An aspartate sits just ahead of a largely hydrophobic stretch of helix on the target, a PTS EIIB type-4 domain-containing protein from the Terrabacteria group. The binder is a nanobody, numbered sequentially along its chain rather than by an antibody scheme. All structures and binding outcomes here are computed by a structure prediction model, and none is measured in an assay.

Target sequence: MIKLVRLDERLIHGQVAIKWSRQLGINRIVVVNTEASKDIVIQKSLLMASPPNVKVAIKDIESSIKLLNDSRIDSVDVLVIVSEINDLLRITREVKGIQKINIGNYGRIAEKQSDLQRKSYARNLYLYDSEKAMLKEVVETNVPVFYQTIPDDPSVKLSELLKIGEKND

Starting nanobody: QVQLQESGGGLVQAGGSLRLSCAASGSTSDIVAMGWYRQAPGKEREFVAAIIGGAFTFYRDSVKGRFTISRDNAKNTVYLQMNSLKPEDTAVYYCAALDEGDYRRRRYWGQGTQVTVSS

Backbone model:
């Protein structure tokens, strides 16, 4: 079962992955990142930061979609961690059986795409208008989407945080 | 921001030794790994050696037993001792640091130092 798909620029870091894994009863993590999938130093660093007794797979977007749609996923409890909004949108569109989507953080370390600055929408959420539009598409897929950096924080519906469905931004 | 400065490259005869250094400066408190990659002309950049968490070392198979990575945490400096050098070790050597800050998970690169091993 795909318990949560989380957007997190830091992938697996600190106590955050441990806290989410405990709350959700996770036994599998799938990390979606092309650079990490090709670099043994990044892979070993992520494994060393991972919760104990949780199996971790580190894959690019294409391999992740194939893995997450495999029927054997139904027998395990999966946390998916993705670092790019484009990959989040593809996973939301192409992977079946996602229970919830979490926005943990984005925009502080993402590559700058222009001289324009990202707008702040929350303490840990910074977006260009184009990135907000992609997250709007994620919200519109009928999977519940919430902003929450750690389980101890208040959960906020992403549609409310981005003012989707009210008036023009 | 993390800045990396390599030094210690040069020309050496086959069978010789070099010691590379890489000093990290800037916002270094969240560096979780440092290491070395290399790139020969016309080839892709390849992993050479890394030190993770200050103690765990990992090497490319072709350099294992000849190269030793070490770190001086007080100086935020990583060293690559390269012994029994071969012409196939000729490349530009790049220092890399993996930063795991609160809002950052990215890798920083040095500008590179040339290592040339003559036969």
């Amino acid at each position: 079962m795909i318990k949560l798909v989380r957007l997190d620029e830091r992938l697996i870091h600190g106590q955050v992955a441990i806290k989410w894994s405990r709350q959700l009863g996770i036994n599998r993590i799938v990390v979606v990142n092309t650079e990490a999938s090709k670099d043994i130093v990044i892979q070993k660093s992520l494994l060393m930061a991972s919760p104990p007794n949780v199996k971790v797979a580190i894959k690019d977007i294409e391999s992740s979609i194939k893995l997450l749609n495999d029927s054997r996923i139904d027998s395990v409890d999966v946390l998916v961690i993705v670092s790019e909004i484009n990959d989040l949108l593809r996973i939301t569109r192409e992977v079946k059986g996602i229970q919830k989507i979490n926005i943990g953080n984005y925009g502080r370390i993402a590559e700058k795409q222009s001289d324009l600055q990202r707008k702040s929408y929350a303490r840990n959420l910074y977006l260009y208008d184009s990135e907000k539009a992609m997250l709007k598409e994620v919200v519109e897929t009928n999977v519940p989407v919430f902003y929450q950096t750690i389980p101890d924080d208040p959960s906020v519906k992403l549609s409310e945080l981005l003012k989707i469905g009210e008036k023009n931004d | 921001q993390v800045q990396l400065q390599e030094s210690g490259g040069g020309l050496v005869q086959a069978g010789g030794s070099l010691r590379l250094s890489c000093a990290a400066s800037g916002s270094t408190s969240d560096i979780v790994a440092m290491g070395w990659y290399r790139q020969a002309p016309g080839k892709e950049r390849e992993f050479v050696a890394a030190i993770i968490g200050g103690a765990f070392t990992f090497y490319r198979d072709s350099v294992k037993g000849r190269f030793t990575i070490s770190r001086d945490n007080a100086k935020n400096t990583v060293y690559l001792q390269m012994n029994s050098l071969k012409p196939e070790d000729t490349a530009v050597y790049y220092c890399a640091a993996l930063d795991e800050g609160d809002y950052r998970r990215r890798r920083y690169w040095g500008q590179g130092t040339q290592v040339t091993v003559s036969s």

That aspartate, Asp39, begins with a hydrogen bond to the binder's Tyr37 and a salt bridge to its Arg107. The nanobody's framework and CDR2 cover target Ile40, Val41, Lys44 and Met48. CDR3 meets Ile42 and Leu46 on the same helix and reaches the target loop carrying Arg108 and Ile109.

## Step 1: A33V and R106Q

Ala33 in CDR1 grazes target Val41 and Ser45, while Arg106 in CDR3 brushes target Ile109. With both changed, the nanobody is less likely to bind than the start, by the model, and the pair is dropped. No reliable placement emerges. Valine may crowd the helix, but its effect cannot be separated from the loss of the arginine.

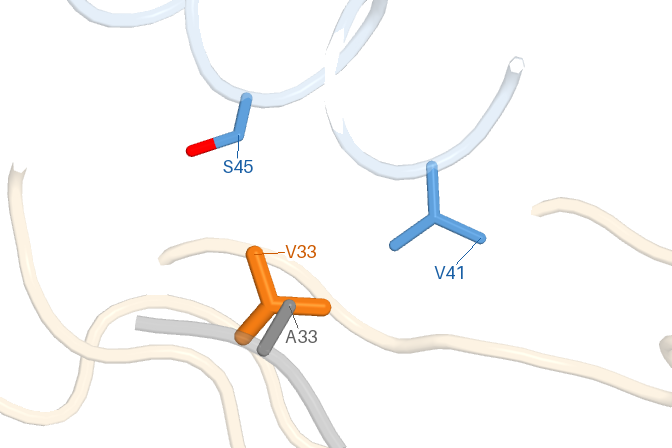
A33V beside target Val41 and Ser45, with the old side chain in gray, the new one in orange and target residues in blue. Only one of the repeated predictions is pictured each time, with dashes for its possible hydrogen bonds; some don't hold up in repeat predictions, and the text doesn't count them.

## Step 2: R104F

Arg104 in CDR3 rests against target Ile109. The model finds the phenylalanine variant less likely to bind, so the start remains the best design so far. The variant's position is uncertain. A rigid, uncharged ring may be a poor substitute for a flexible cation among these charged target loops.

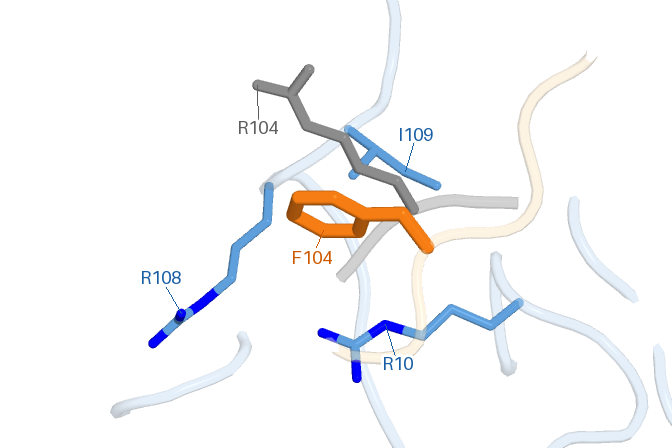
R104F with target Arg10, Arg108 and Ile109.

## Step 3: E100T and Y103Q

In CDR3, Glu100 lightly contacts target Arg10, Ile12 and His13, and Tyr103 lies against target Arg108. Binding is predicted to be less likely, and neither change is kept. Thr100 only grazes target Arg10, and Gln103 only grazes target Ile109. Losing the ring against the arginine is a plausible cost, though either change could be responsible.

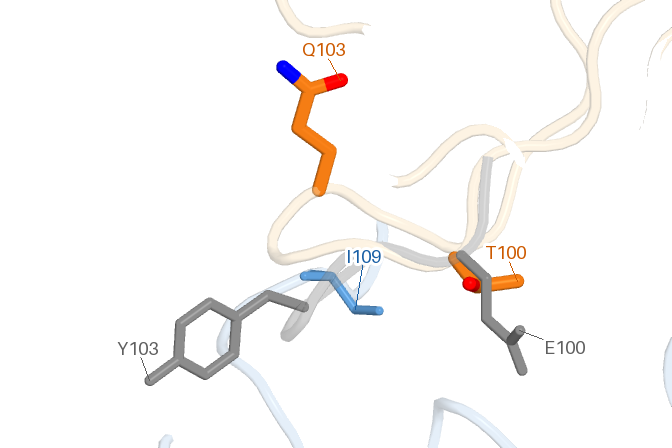
Y103Q and E100T near target Ile109, with the old binder laid onto the new pose.

## Step 4: D102G and R106G

Asp102 in CDR3 has no consistent partner, and nearby Arg106 just reaches target Ile109. By the model, the double glycine variant is about as likely to bind as the start, which stays in place. Neither glycine holds a contact, suggesting that the two side chains contribute little at this stage.

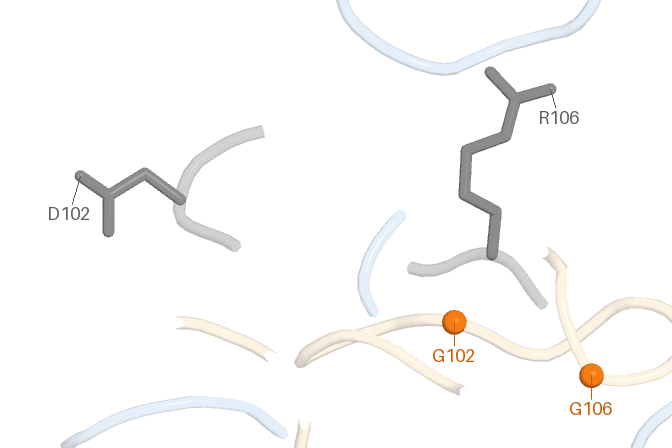
D102G and R106G, with the old binder laid onto the new pose and no target residue close enough to draw.

## Step 5: R105L

Arg105 in CDR3 leans on target Leu46. With leucine here the nanobody is more likely to bind, by the model, and becomes the best design so far. Leu105 makes light contacts with target Glu9, Arg10, Leu11, Ile42 and Leu46, and the binder's Ile52 gains contact with target Ser45. A compact hydrophobic side chain probably suits this partly greasy spot better than a long, charged one.

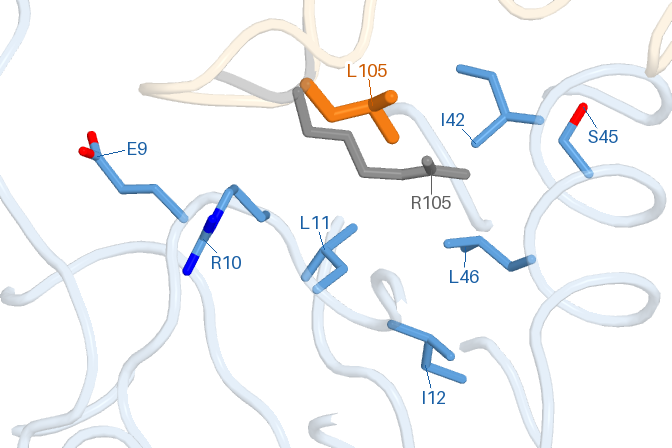
R105L among target Glu9, Arg10, Leu11, Ile12, Ile42, Ser45 and Leu46.

## Step 6: F58L and R104G

Phe58 in CDR2 covers target Ile40 and Lys44. The binder's Arg104 now lies against target Glu9 and Ile109, forming a salt bridge with the glutamate. The changed design is far less likely to bind in the prediction and is set aside. It has no dependable pose. Both changes shrink contacting side chains, and glycine also removes a charge and may loosen CDR3, so either could explain the drop.

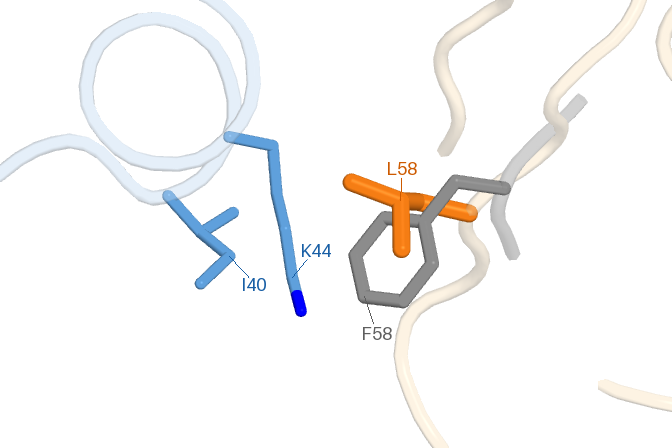
F58L beside target Ile40 and Lys44.

## Step 7: L98T

Leu98, near the start of CDR3, sits against target Ile42. Threonine makes binding far less likely, by the model, and leucine stays. The complex is too uncertain to show new contacts, but a shorter, partly polar side chain presumably covers the isoleucine poorly.

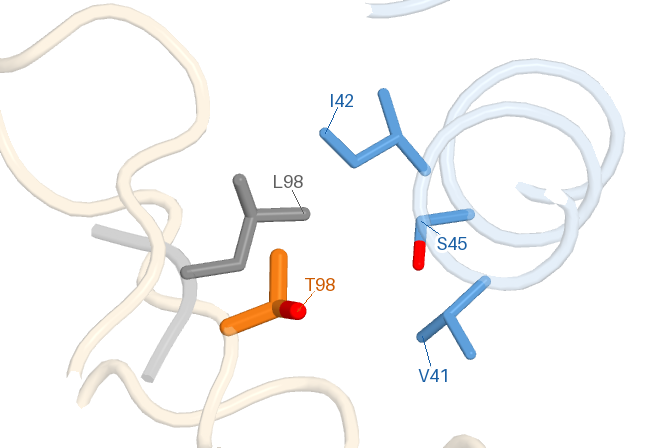
L98T with target Val41, Ile42 and Ser45.

## Step 8: Y103W

The binder's Tyr103 lies along target Arg108 and Ile109, and its backbone hydrogen-bonds to target Asn105. The model rates the tryptophan variant far less likely to bind, and it is discarded. Its placement cannot be trusted. Aromatic character alone seems insufficient here, perhaps because the larger ring does not fit against this loop.

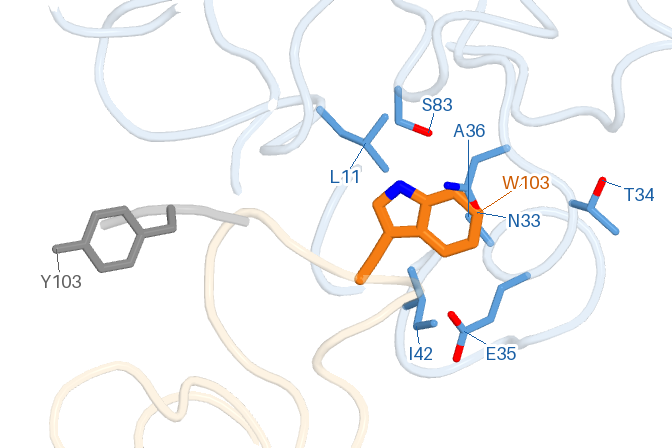
Y103W, with the variant laid onto the earlier design's pose and target residues including Leu11, Glu35 and Ile42 drawn.

## Step 9: F58S and E100D

The binder's Phe58 contacts target Ile40 and Lys44, while its Glu100 skims target His13. Together the changes leave the nanobody far less likely to bind, by the model, and both are dropped. No clear pose remains. Serine would give up a broad hydrophobic contact, which fits step 6, but neither step isolates position 58.

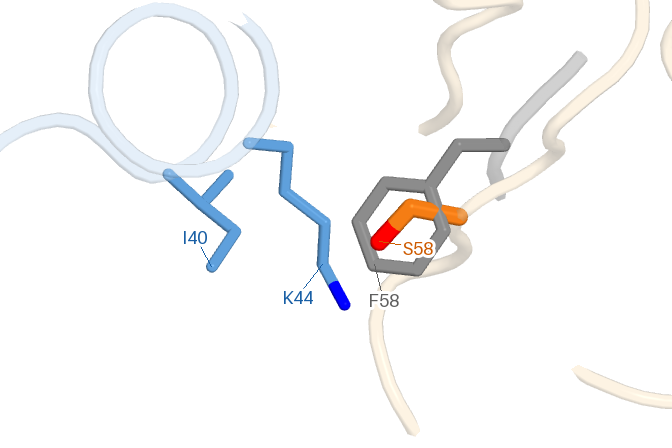
F58S beside target Ile40 and Lys44.

## Step 10: I52V

Ile52 in CDR2 touches target Lys44, Ser45 and Met48. The predicted likelihood of binding is essentially unchanged, and the best design so far keeps isoleucine. Val52 reaches the same residues, so the extra carbon appears dispensable.

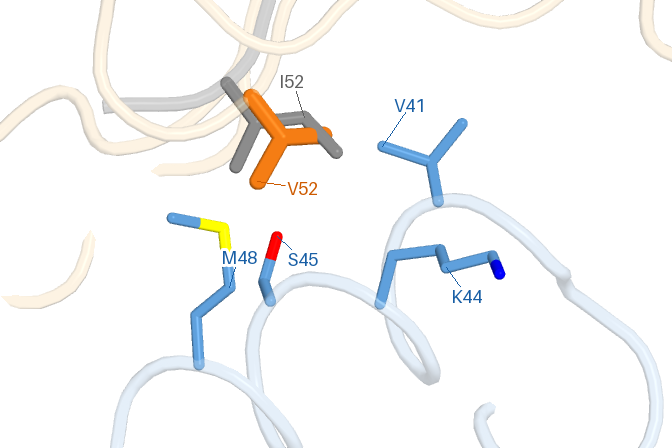
I52V with target Val41, Lys44, Ser45 and Met48.

## Step 11: R104V

The binder's Arg104 pairs with target Glu9 and rests on target Ile109. With valine, binding is far less likely according to the model, so arginine is retained. The variant cannot be placed reliably. Since both phenylalanine and valine fare worse as single changes, this position probably needs arginine's charge or flexible reach more than hydrophobic bulk.

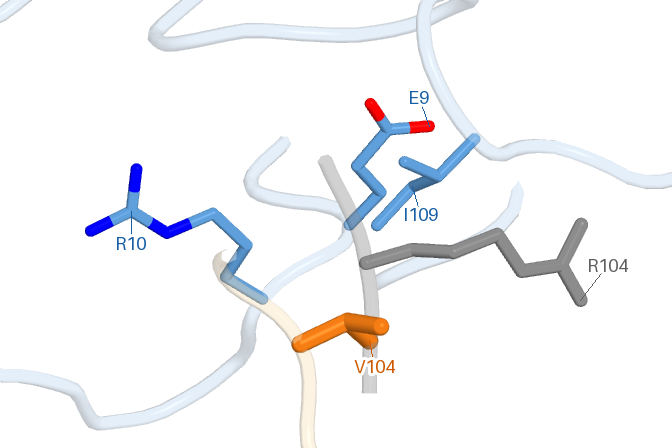
R104V with target Glu9, Arg10 and Ile109.

## Step 12: A33G and I52H

The binder's Ala33 sits at the fringe of target Val41 and Ser45, and its Ile52 meets target Lys44, Ser45 and Met48. This variant is far less likely to bind, by the model, and is not carried forward. There is no trustworthy pose to inspect. Histidine may be too bulky or polar where valine is tolerated, or glycine may destabilize the end of CDR1.

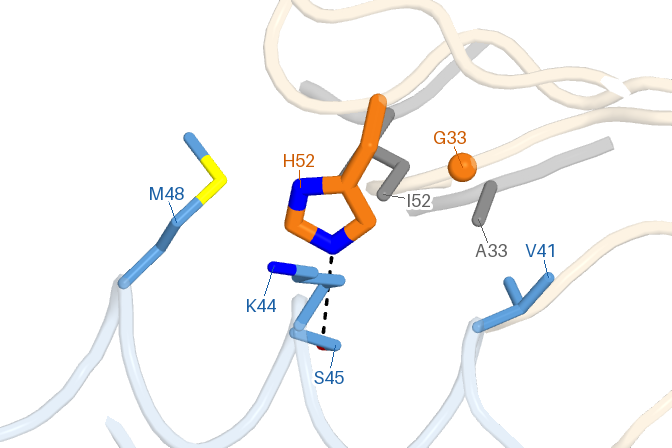
I52H and A33G with target Val41, Lys44, Ser45 and Met48.

## Step 13: E100H

Glu100 in CDR3 makes only glancing contact with target His13. By the model, histidine makes the nanobody far more likely to bind, and this becomes the best design so far.

His100 hydrogen-bonds to the backbone of target Arg10 and Ile12 and settles against target His13. The backbones of binder His100 and Gly101 also hydrogen-bond to that histidine, while binder Ile52 loses its contact with target Ser45. The imidazole ring can both donate and accept hydrogen bonds, so it probably matches this loop's backbone in a way that glutamate cannot.

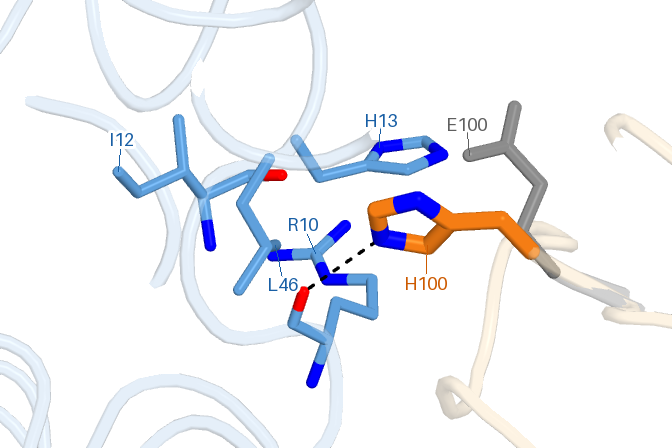
E100H with target Arg10, Ile12, His13 and Leu46.

## Step 14: Y103V and R107Y

The binder's Tyr103 contacts target Asn105, Arg108 and Ile109. Arg107, further along CDR3, forms a salt bridge with target Asp39 and lies against target Ile42. The model judges the variant less likely to bind, and both changes are dropped.

Val103 still meets target Arg108 and Ile109 but lacks the backbone hydrogen bond to Asn105. Tyr107 hydrogen-bonds to target Asp39 and keeps the Ile42 contact. Elsewhere, binder Leu105 loses a backbone hydrogen bond with target Glu9, and binder Gly101 switches from target His13 to Arg10. CDR3 seems to shift into a poorer fit, though neither change can be singled out.

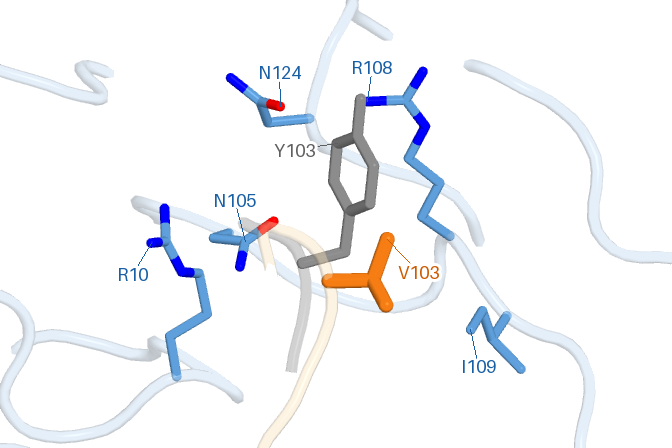
Y103V with target Arg10, Asn105, Arg108, Ile109 and Asn124.

## Step 15: G53N and R107M

Gly53 in CDR2 has no stable contact, while the binder's Arg107 pairs with target Asp39 and touches Ile42. The resulting nanobody is more likely to bind, by the model, and both changes enter the best design so far.

Asn53 brushes target Met48. Met107 gives up the salt bridge but stays against target Ile42. Binder Leu105 now sits firmly on target Ile42 and Leu46, and binder Arg106 gains a salt bridge to target Glu111. Methionine may help a hydrophobic cluster close around the helix, although the asparagine could share the credit.

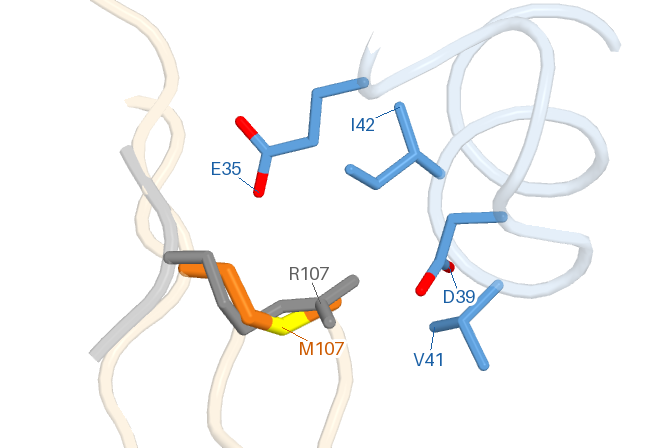
R107M with target Glu35, Asp39, Val41 and Ile42.

## Step 16: F56Y

Phe56 in CDR2 lies against target Met48. Tyrosine leaves the design about as likely to bind in the model, so phenylalanine stays. The ring keeps the same contact, and the added hydroxyl apparently offers little.

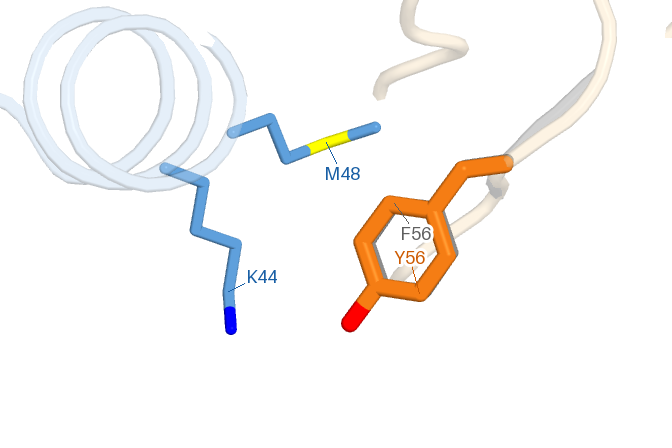
F56Y beside target Lys44 and Met48.

## The resulting design

The best design overall carries G53N, E100H, R105L and R107M. By the model, it is far more likely to bind than the start, and its interface is predicted with confidence.

Final nanobody: QVQLQESGGGLVQAGGSLRLSCAASGSTSDIVAMGWYRQAPGKEREFVAAIINGAFTFYRDSVKGRFTISRDNAKNTVYLQMNSLKPEDTAVYYCAALDHGDYRLRMYWGQGTQVTVSS

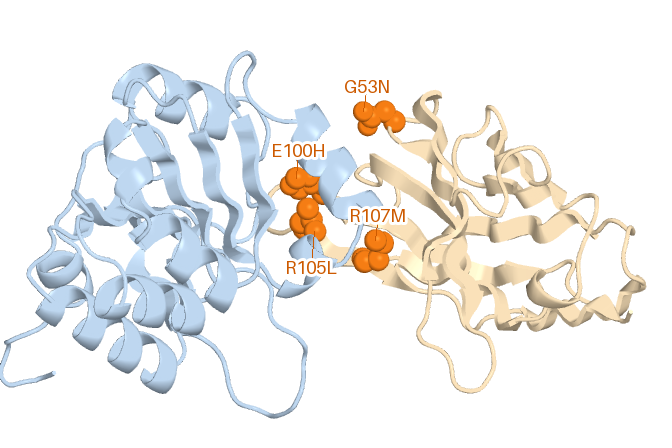
The whole final complex, with the target in pale blue, the binder in pale orange and the side chains that differ from the start as orange spheres.

## What this target wants

The predictions favor hydrophobic cover for the target helix from Ile40 to Met48. The binder supplies it through Tyr37, Phe47, Ala50, Ile52, Phe56 and Phe58, with Leu98, Leu105 and Met107 gathered around target Ile42. Valine is tolerated at binder position 52 and tyrosine at 56. Target Asp39 keeps its hydrogen bond from Tyr37 and does not appear to need a salt bridge.

Against the target's loops, the predictions favor specific polar partners in CDR3. These are histidine at 100 for the stretch from Arg10 to His13, tyrosine at 103 beside Arg108 and Ile109, and arginine at 104 near Glu9 and Glu111. Binder Arg106 also ends up paired with target Glu111.

The predictions argue against threonine at binder position 98, tryptophan at 103 and hydrophobic replacements at 104. Shrinking Phe58, altering Ala33 and placing histidine at 52 also look unfavorable, though that evidence comes only from paired changes.